Designing a minibinder against the endonuclease Hjc

A cysteine, with a tyrosine, an asparagine and a leucine beside it on the same helix, marked this site on the crossover junction endodeoxyribonuclease Hjc, an enzyme that cuts Holliday junctions in DNA. Nearby lay two methionines and several acidic side chains.

Target sequence: MMAKVQEIKAEGIEHERNLVNSLKRSGYVAGRLQSSGVSLPDVIAGDGESIFVFEVKSTATSNIKIYKNQIWTLKKFAYNFKAKPYIAVYFTGRMMDFLFIKPRDLKEYDKMFTIDYNTACLKGKDLGEIISNELQKRLI

Starting binder, a helical protein of 88 residues: MSIEEIFRRALEDFADLLAEFRDNGSRSVVARLAEKFRRDGGDITEEDIEEIRRAIEDHPDYDKFRKRLNRLVKIREILEEDRAERRR

The predicted pose of the binder on its target:
Amino acid sequence: MMAKVQEIKAEGIEHERNLVNSLKRSGYVAGRLQSSGVSLPDVIAGDGESIFVFEVKSTATSNIKIYKNQIWTLKKFAYNFKAKPYIAVYFTGRMMDFLFIKPRDLKEYDKMFTIDYNTACLKGKDLGEIISNELQKRLI
Amino acid sequence: MSIEEIFRRALEDFADLLAEFRDNGSRSVVARLAEKFRRDGGDITEEDIEEIRRAIEDHPDYDKFRKRLNRLVKIREILEEDRAERRR
């Protein structure tokens, strides 16, 4: 039980690191936000024009669950930094990159927000898509 | 946006990706299938998907293209399930 919990935590940190590296390869300055006792999103990135902030979630199942306070924290942080909030979801074992989900695309329940794999595939975007979308906005 | 429109955009976006990497042969396959989907009652078969797979499988950037194709295939599966449910 304790080894399983430590393994899950180590896997989650590795996903955050992988996202940061992908953002850096795409020309962003990016890093993990770390705190002790203060709720923060997982990753922030910027290129001098746009700022993204991410909550990172992974699952071996077909469903992602996120507590409402995590979404509130993400949205409040994004609002105050003029950043674009995303949930970066990784469905392990499916040969799929991170899918980036806007908070509005989550399904709301009493204590949690969720998104399933099918909905993530339909409504999500990959990293190239969200970056390309930002570049096009600047040209318009 | 309908699932049909999501799938159509996914095909077009994939064709755009292939053109960006100057793979005009594979881009032509995907672009033709996007047009078939638009005109042929919105139907793309398993054989059509396999044609895309064969076109990209030897490309140096196959890992990137494979992941895009995997999402496209999943969207197609969702579309087929939705259509079957609506016919019941």

The structures and binding effects described here, however plausible, were computed and never measured.

The binder met the target mainly through helix 4, with some help from helix 1. It covered the target's helical Tyr117, Asn118, Cys121, Leu122 and Glu129, the strand residue Leu99, and loop residues Met95, Met96, Asp97 and Asp126. Each variant was made from the working design, meaning the best so far, and compared with it. All mutations were in the binder, and residues numbered above 88 belonged to the target.

Variant 1. Lys67Arg changed a helix 4 residue that lay against the target's Met95 and formed a salt bridge with Asp97. The variant scored about level with the working design and was not adopted. Arginine kept the salt bridge, but the Met95 contact disappeared, as did those of the binder's Arg66 and Asn70 with Met95 and of Arg71 with Met96. Either positive side chain apparently suited Asp97.

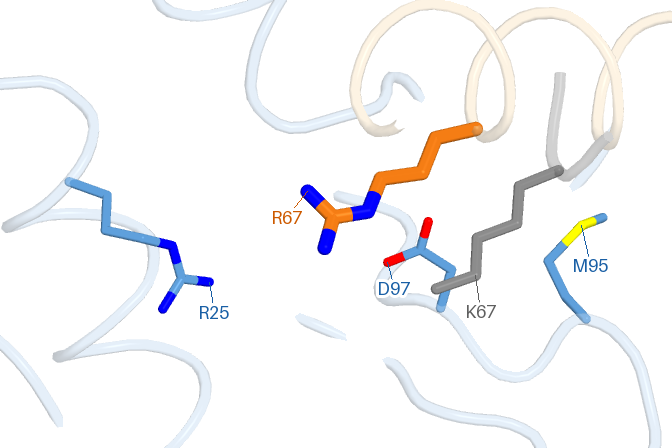
Lys67Arg near the target's Arg25, Met95 and Asp97, with the old side chain in gray, the new one in orange and target residues in blue. Throughout, dashed lines are the polar contacts of just the one model drawn; the text counts only contacts that most of the models share.

Variant 2. Ile6Phe, Arg71Gly and Lys74Ile were made together. Ile6, on helix 1, had touched the target's Leu122. On helix 4, Arg71 had rested on Met96 and Leu99 and paired with Glu129, while Lys74 had lain along Tyr117 and Cys121 and hydrogen-bonded to Asn118. This variant was predicted to bind worse, and no reliable placement on the target emerged. Glycine removes a whole side chain and tends to weaken helices, but the loss could not be assigned to one mutation.

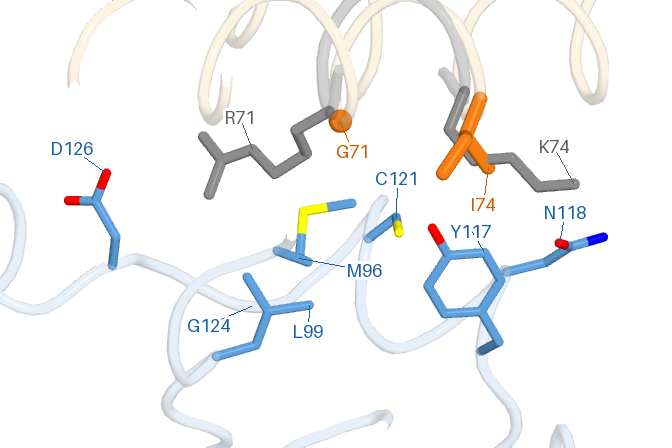
Arg71Gly and Lys74Ile, laid onto the earlier pose, with the target's Met96, Leu99, Tyr117, Asn118 and Cys121.

Variant 3. Asp13Glu lengthened an acidic side chain on helix 1 that sat near the target's Glu129. By the model, the variant was less likely to bind, and its position was uncertain. The extra methylene may have brought the two negative charges closer together.

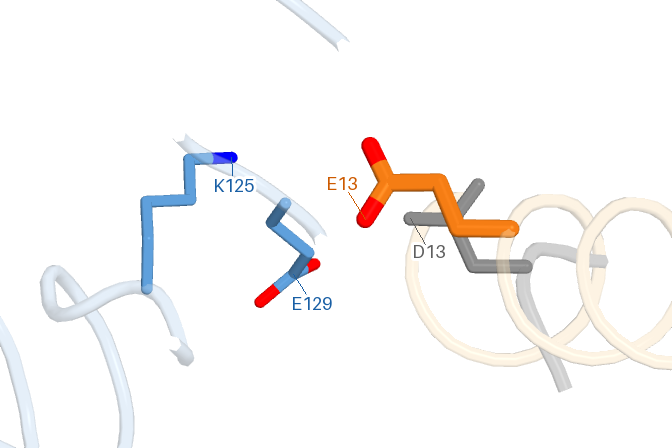
Asp13Glu with the target's Lys125 and Glu129.

Variant 4. Lys67Asp, Arg71Asn and Ile78Thr altered three points along helix 4: the partner of the target's Asp97, the partner of Glu129, and an isoleucine resting on Asn118 and Leu122. The combination scored below the working design, without a dependable pose. Facing Asp97 with another acid would be expected to turn attraction into repulsion, although the other mutations could have contributed as much.

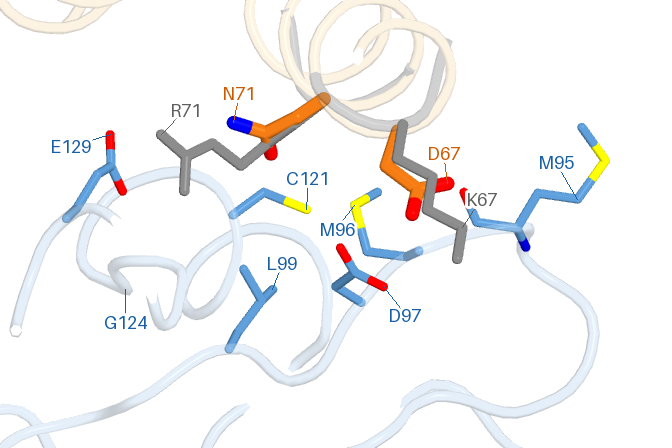
Arg71Asn and Lys67Asp, laid onto the earlier pose, with the target's Met95, Met96, Asp97, Leu99 and Glu129.

Variant 5. Arg66Asp, Arg68Phe and Lys74Met replaced helix 4 residues that had, respectively, touched the target's Met95, formed a salt bridge with Asp126, and spanned Tyr117, Asn118 and Cys121. Predicted binding was worse, and the complex could not be modelled with confidence. Removing three positive charges and adding a negative one probably suited this acidic surface poorly.

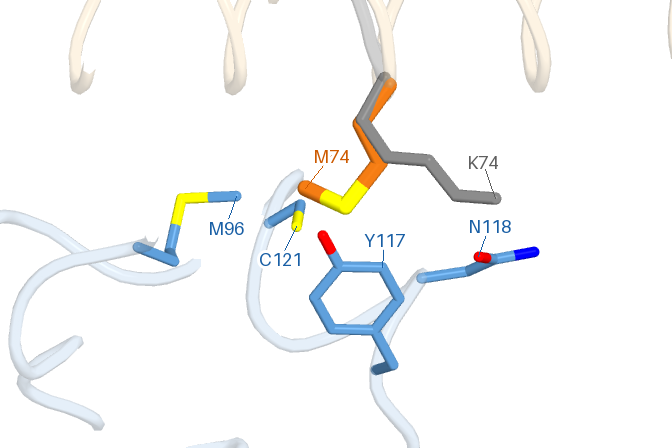
Lys74Met, laid onto the earlier pose, with the target's Met96, Tyr117, Asn118 and Cys121.

Variant 6. Arg71Pro exchanged the residue that reached across the target's Met96 and Leu99 to Glu129. The model rated this variant less likely to bind and found no convincing pose. Proline lacks the backbone NH needed for helical hydrogen bonding, so it may have distorted helix 4 as well as giving up the arginine's contacts.

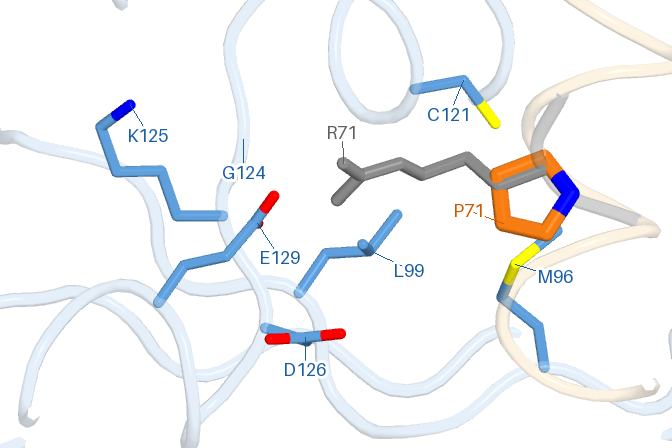
Arg71Pro, laid onto the earlier pose, with the target's Met96, Leu99, Cys121 and Glu129.

Variant 7. Arg68Tyr, Arg71Lys and Lys74Met changed the salt-bridge partners of the target's Asp126 and Glu129, along with the hydrogen-bond donor to Asn118. The variant scored below the working design, and its binding mode was unresolved. Lysine preserved the charge at position 71, but tyrosine could not form a salt bridge and methionine is a poor hydrogen-bond partner. Their separate effects remained unknown.

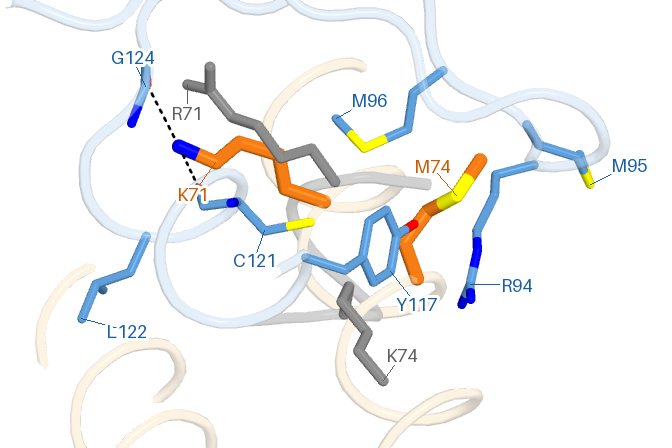
Arg71Lys and Lys74Met with the target's Met95, Met96, Tyr117, Cys121 and Leu122.

Variant 8. Ile6Leu swapped one isomer for another where helix 1 met the target's Leu122. It was predicted to bind worse, with no trustworthy pose. Size and hydrophobicity were unchanged, which suggested that the shape of the side chain mattered here.

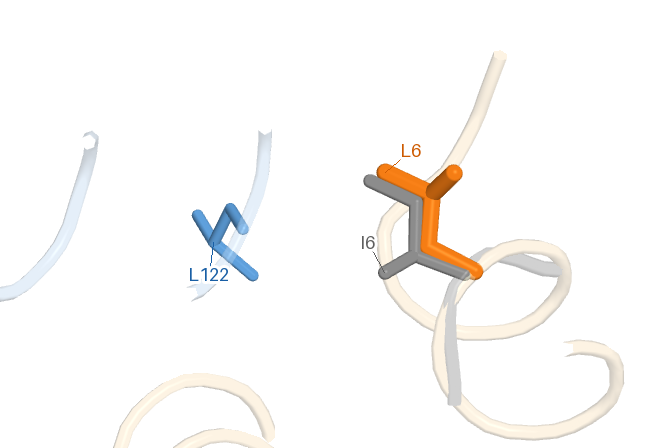
Ile6Leu, laid onto the earlier pose, with the target's Leu122.

Variant 9. Ile78Val removed one carbon from the helix 4 residue lying on the target's Asn118 and Leu122. The shorter variant was less likely to bind, by the model, and could not be placed reliably. Valine may have lacked the reach to cover these two residues.

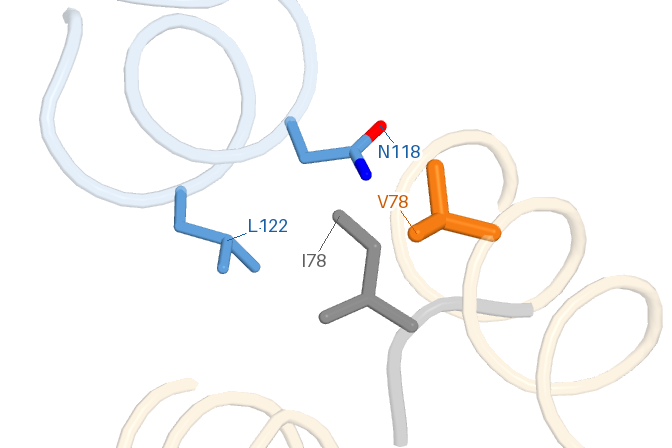
Ile78Val with the target's Asn118 and Leu122.

Variant 10. Ile78Thr, this time alone, put a hydroxyl-bearing side chain at the same contact with Asn118 and Leu122. It scored below the working design and left the pose in doubt. Threonine is about as small as valine and more polar, so both results were consistent with a need for isoleucine's nonpolar bulk.

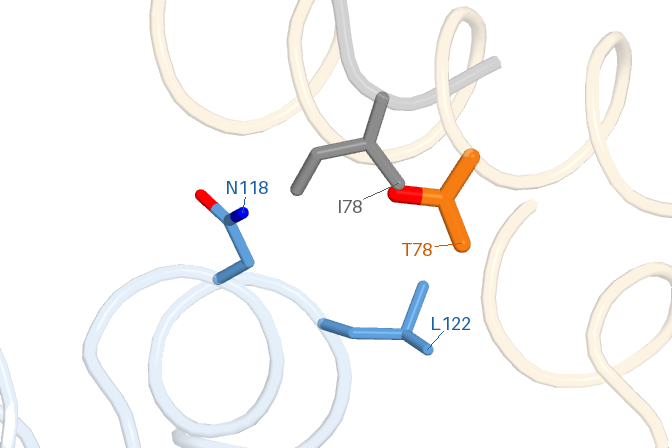
Ile78Thr with the target's Asn118 and Leu122.

Variant 11. Arg71Gln placed a neutral amide where arginine had covered the target's Met96 and Leu99 and paired with Glu129. The prediction was for worse binding, without a settled pose. Glutamine probably fell between two roles, having neither a charge for Glu129 nor a hydrophobic end for Met96 and Leu99.

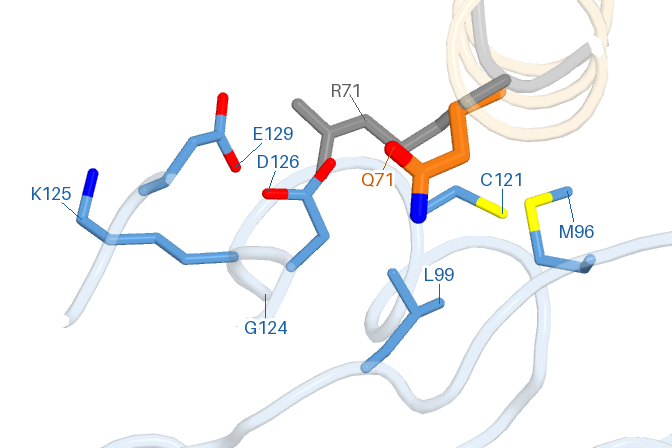
Arg71Gln, laid onto the earlier pose, with the target's Met96, Leu99, Cys121 and Glu129.

Variant 12. Ile3Tyr introduced an aromatic ring near the start of helix 1, where isoleucine had only grazed the target's Leu122. The model judged the variant less likely to bind and gave no credible complex. So faint an original contact did little to explain the result.

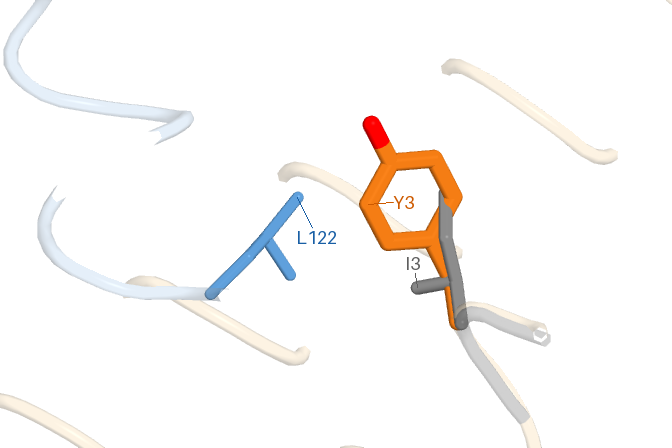
Ile3Tyr, laid onto the earlier pose, with the target's Leu122.

Variant 13. Ile3Leu offered an aliphatic side chain at the same marginal contact with Leu122. This variant scored below the working design, and its placement was doubtful. Since both a large and a same-sized replacement fared poorly, Ile3 may have helped the binder's own packing, though the contacts did not establish this.

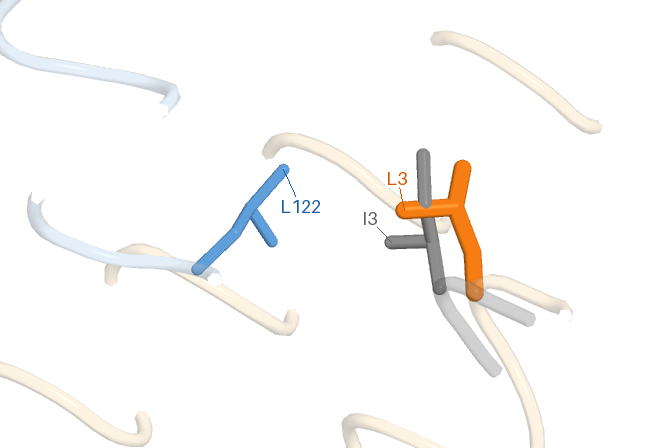
Ile3Leu with the target's Leu122.

Variant 14. Arg66Val, Asn70Leu and Lys74Leu made helix 4 more hydrophobic. Arg66 had touched the target's Met95, Asn70 had hydrogen-bonded to that residue's backbone, and Lys74 had contacted Tyr117, Asn118 and Cys121. The variant was predicted to bind worse and had no reliable pose. The new side chains could make neither hydrogen bond, a plausible cost, but no mutation was isolated.

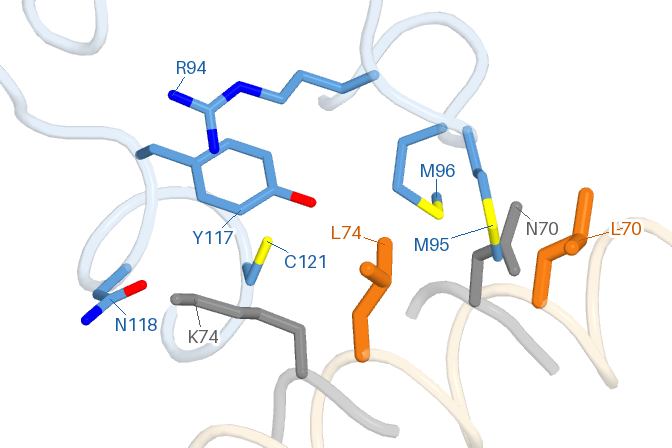
Lys74Leu and Asn70Leu with the target's Met95, Met96, Tyr117, Asn118 and Cys121.

Variant 15. Ala10Lys put a long, positive side chain on helix 1, where alanine had made no consistent contact with the target. The variant was predicted to bind far better and became the working design. Lys10 hydrogen-bonded to the backbone of the target's Gly124 and formed a salt bridge with Glu129, while the binder's Arg66 lost touch with Met95. Lysine apparently reached polar groups that alanine could not, giving helix 1 an additional anchor. It may also have eased the repulsion between the binder's Asp13 and Glu129.

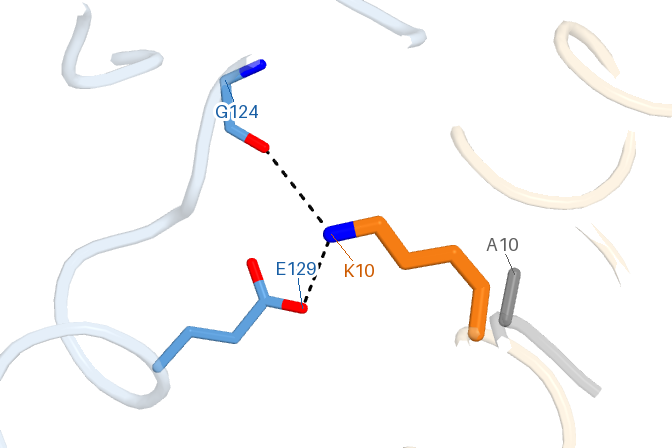
Ala10Lys with the target's Gly124 and Glu129.

Variant 16. Ile6Met, Asn70Ala and Lys74Ile were added to the Lys10 design. There, Ile6 had touched the target's Leu122, Asn70 had bonded to the Met95 backbone, and Lys74 had lain on Tyr117 and Cys121. The variant scored far below the working design. Met6 and Ile74 kept their predecessors' partners, and Arg66 regained Met95, but Ala70 merely brushed Met95 and Met96. The missing backbone hydrogen bond was the most visible change, although poorer fit at positions 6 or 74 could also have been responsible.

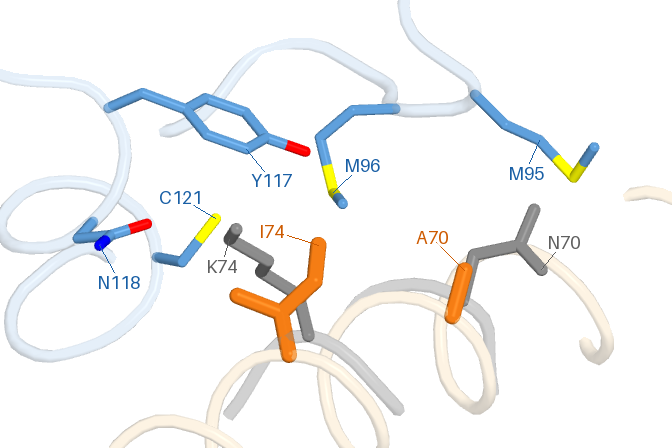
Lys74Ile and Asn70Ala with the target's Met95, Met96, Tyr117, Asn118 and Cys121.

Variant 17. Ile75Phe enlarged a helix 4 residue that sat against the target's Cys121 and Leu122 in the working design. By the model, it was far less likely to bind, and no dependable pose remained. The rigid ring was probably too large for the space between the two helices.

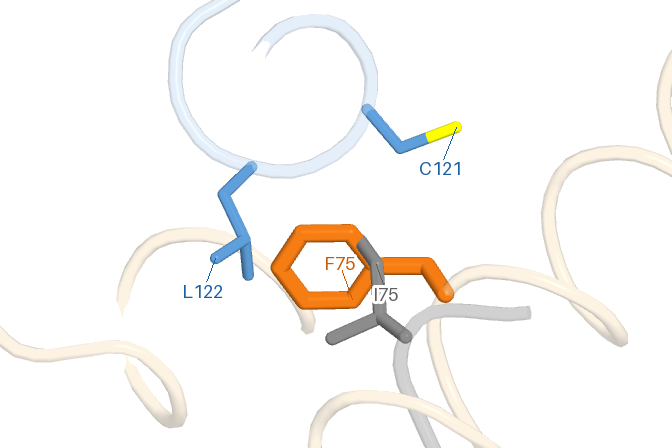
Ile75Phe with the target's Cys121 and Leu122.

Variant 18. Arg71Leu, Lys74His and Ile75Val changed the middle of the helix 4 face. In the working design, Arg71 had covered the target's Met96 and Leu99, paired with Glu129, and hydrogen-bonded to the backbones of Cys121 and Gly124. Lys74 had touched Tyr117 and Cys121, and Ile75 had touched Cys121 and Leu122. The variant was predicted to bind better and became the working design, with Lys10 retained. Leu71 nestled against Met96, Leu99 and Cys121. His74 kept the lysine's partners and added a hydrogen bond to Asn118, while Val75 touched only Cys121. Elsewhere, Lys10 gained a bond to the Cys121 backbone but lost its salt bridge, and the binder's Asp13 came against Glu129 as Arg68 left it. Hydrophobic packing and the new hydrogen bonds may have outweighed the lost polar contacts, with Lys10 taking over the arginine's hold on the backbone. No single mutation could be credited.

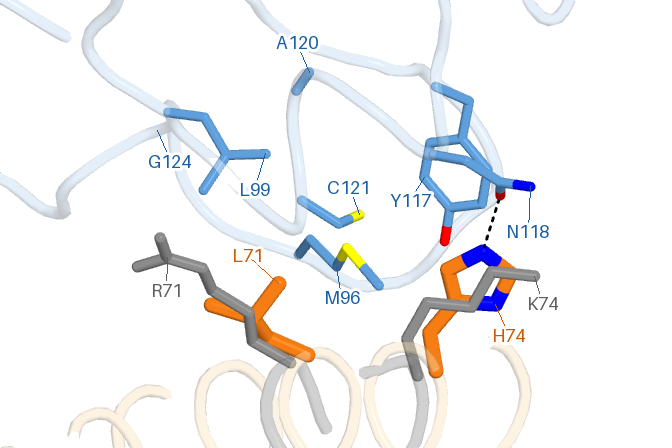
Arg71Leu and Lys74His with the target's Met96, Leu99, Tyr117, Asn118 and Cys121.

Variant 19. Leu33Tyr changed a helix 2 residue that had no regular contact with the target. It scored below the working design and was set aside. Tyr33 stayed clear of the target too, and the binder's Asp13 no longer rested on Glu129. The contacts offered no clear explanation, though the larger ring might have disturbed the binder's own packing.

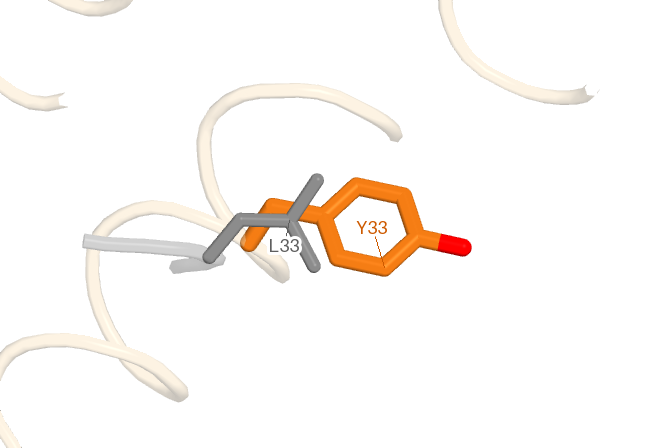
Leu33Tyr, with no target residue close enough to be drawn.

The best design overall was variant 18, carrying Ala10Lys, Arg71Leu, Lys74His and Ile75Val. It was predicted to bind far better than the starting binder, and its interface was modelled with confidence.

Final sequence: MSIEEIFRRKLEDFADLLAEFRDNGSRSVVARLAEKFRRDGGDITEEDIEEIRRAIEDHPDYDKFRKRLNLLVHVREILEEDRAERRR

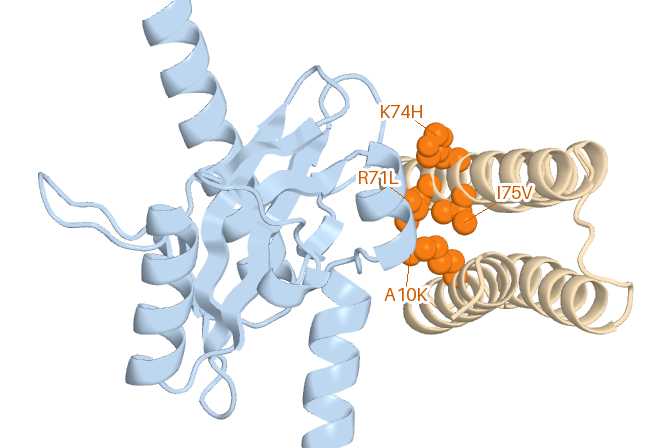
The whole final complex, with the target in pale blue, the binder in pale orange and the side chains that differ from the start as orange spheres.

The predictions favored a binder with a closely fitted nonpolar center. Leu71 covered the target's Met96, Leu99 and Cys121, with the small Val75 beside it on Cys121. Isoleucines at binder positions 6 and 78 covered Leu122, and even conservative replacements there were disfavored in the starting design.

Around that center, the predictions favored polar side chains with specific partners. The clearest single gain came from Lys10, which ended up hydrogen-bonded to the target's backbone at Cys121 and Gly124. His74 lay on Tyr117 and bonded to Asn118, and Asn70 held the Met95 backbone. Positive residues at binder positions 67 and 68 matched Asp97 and Asp126, with lysine and arginine about equal at 67. The support for positions 68, 70, 71, 74 and 75 in these forms came from contacts and combined mutations, so it was less direct.

The predictions argued against a bulky ring at binder position 75, shorter side chains at 78, proline or glutamine at 71, a longer acid at 13 near the target's Glu129, and the replacements tried at 3 and 33. Every variant that put an aliphatic side chain or methionine at 74 also fared worse, though always alongside other mutations.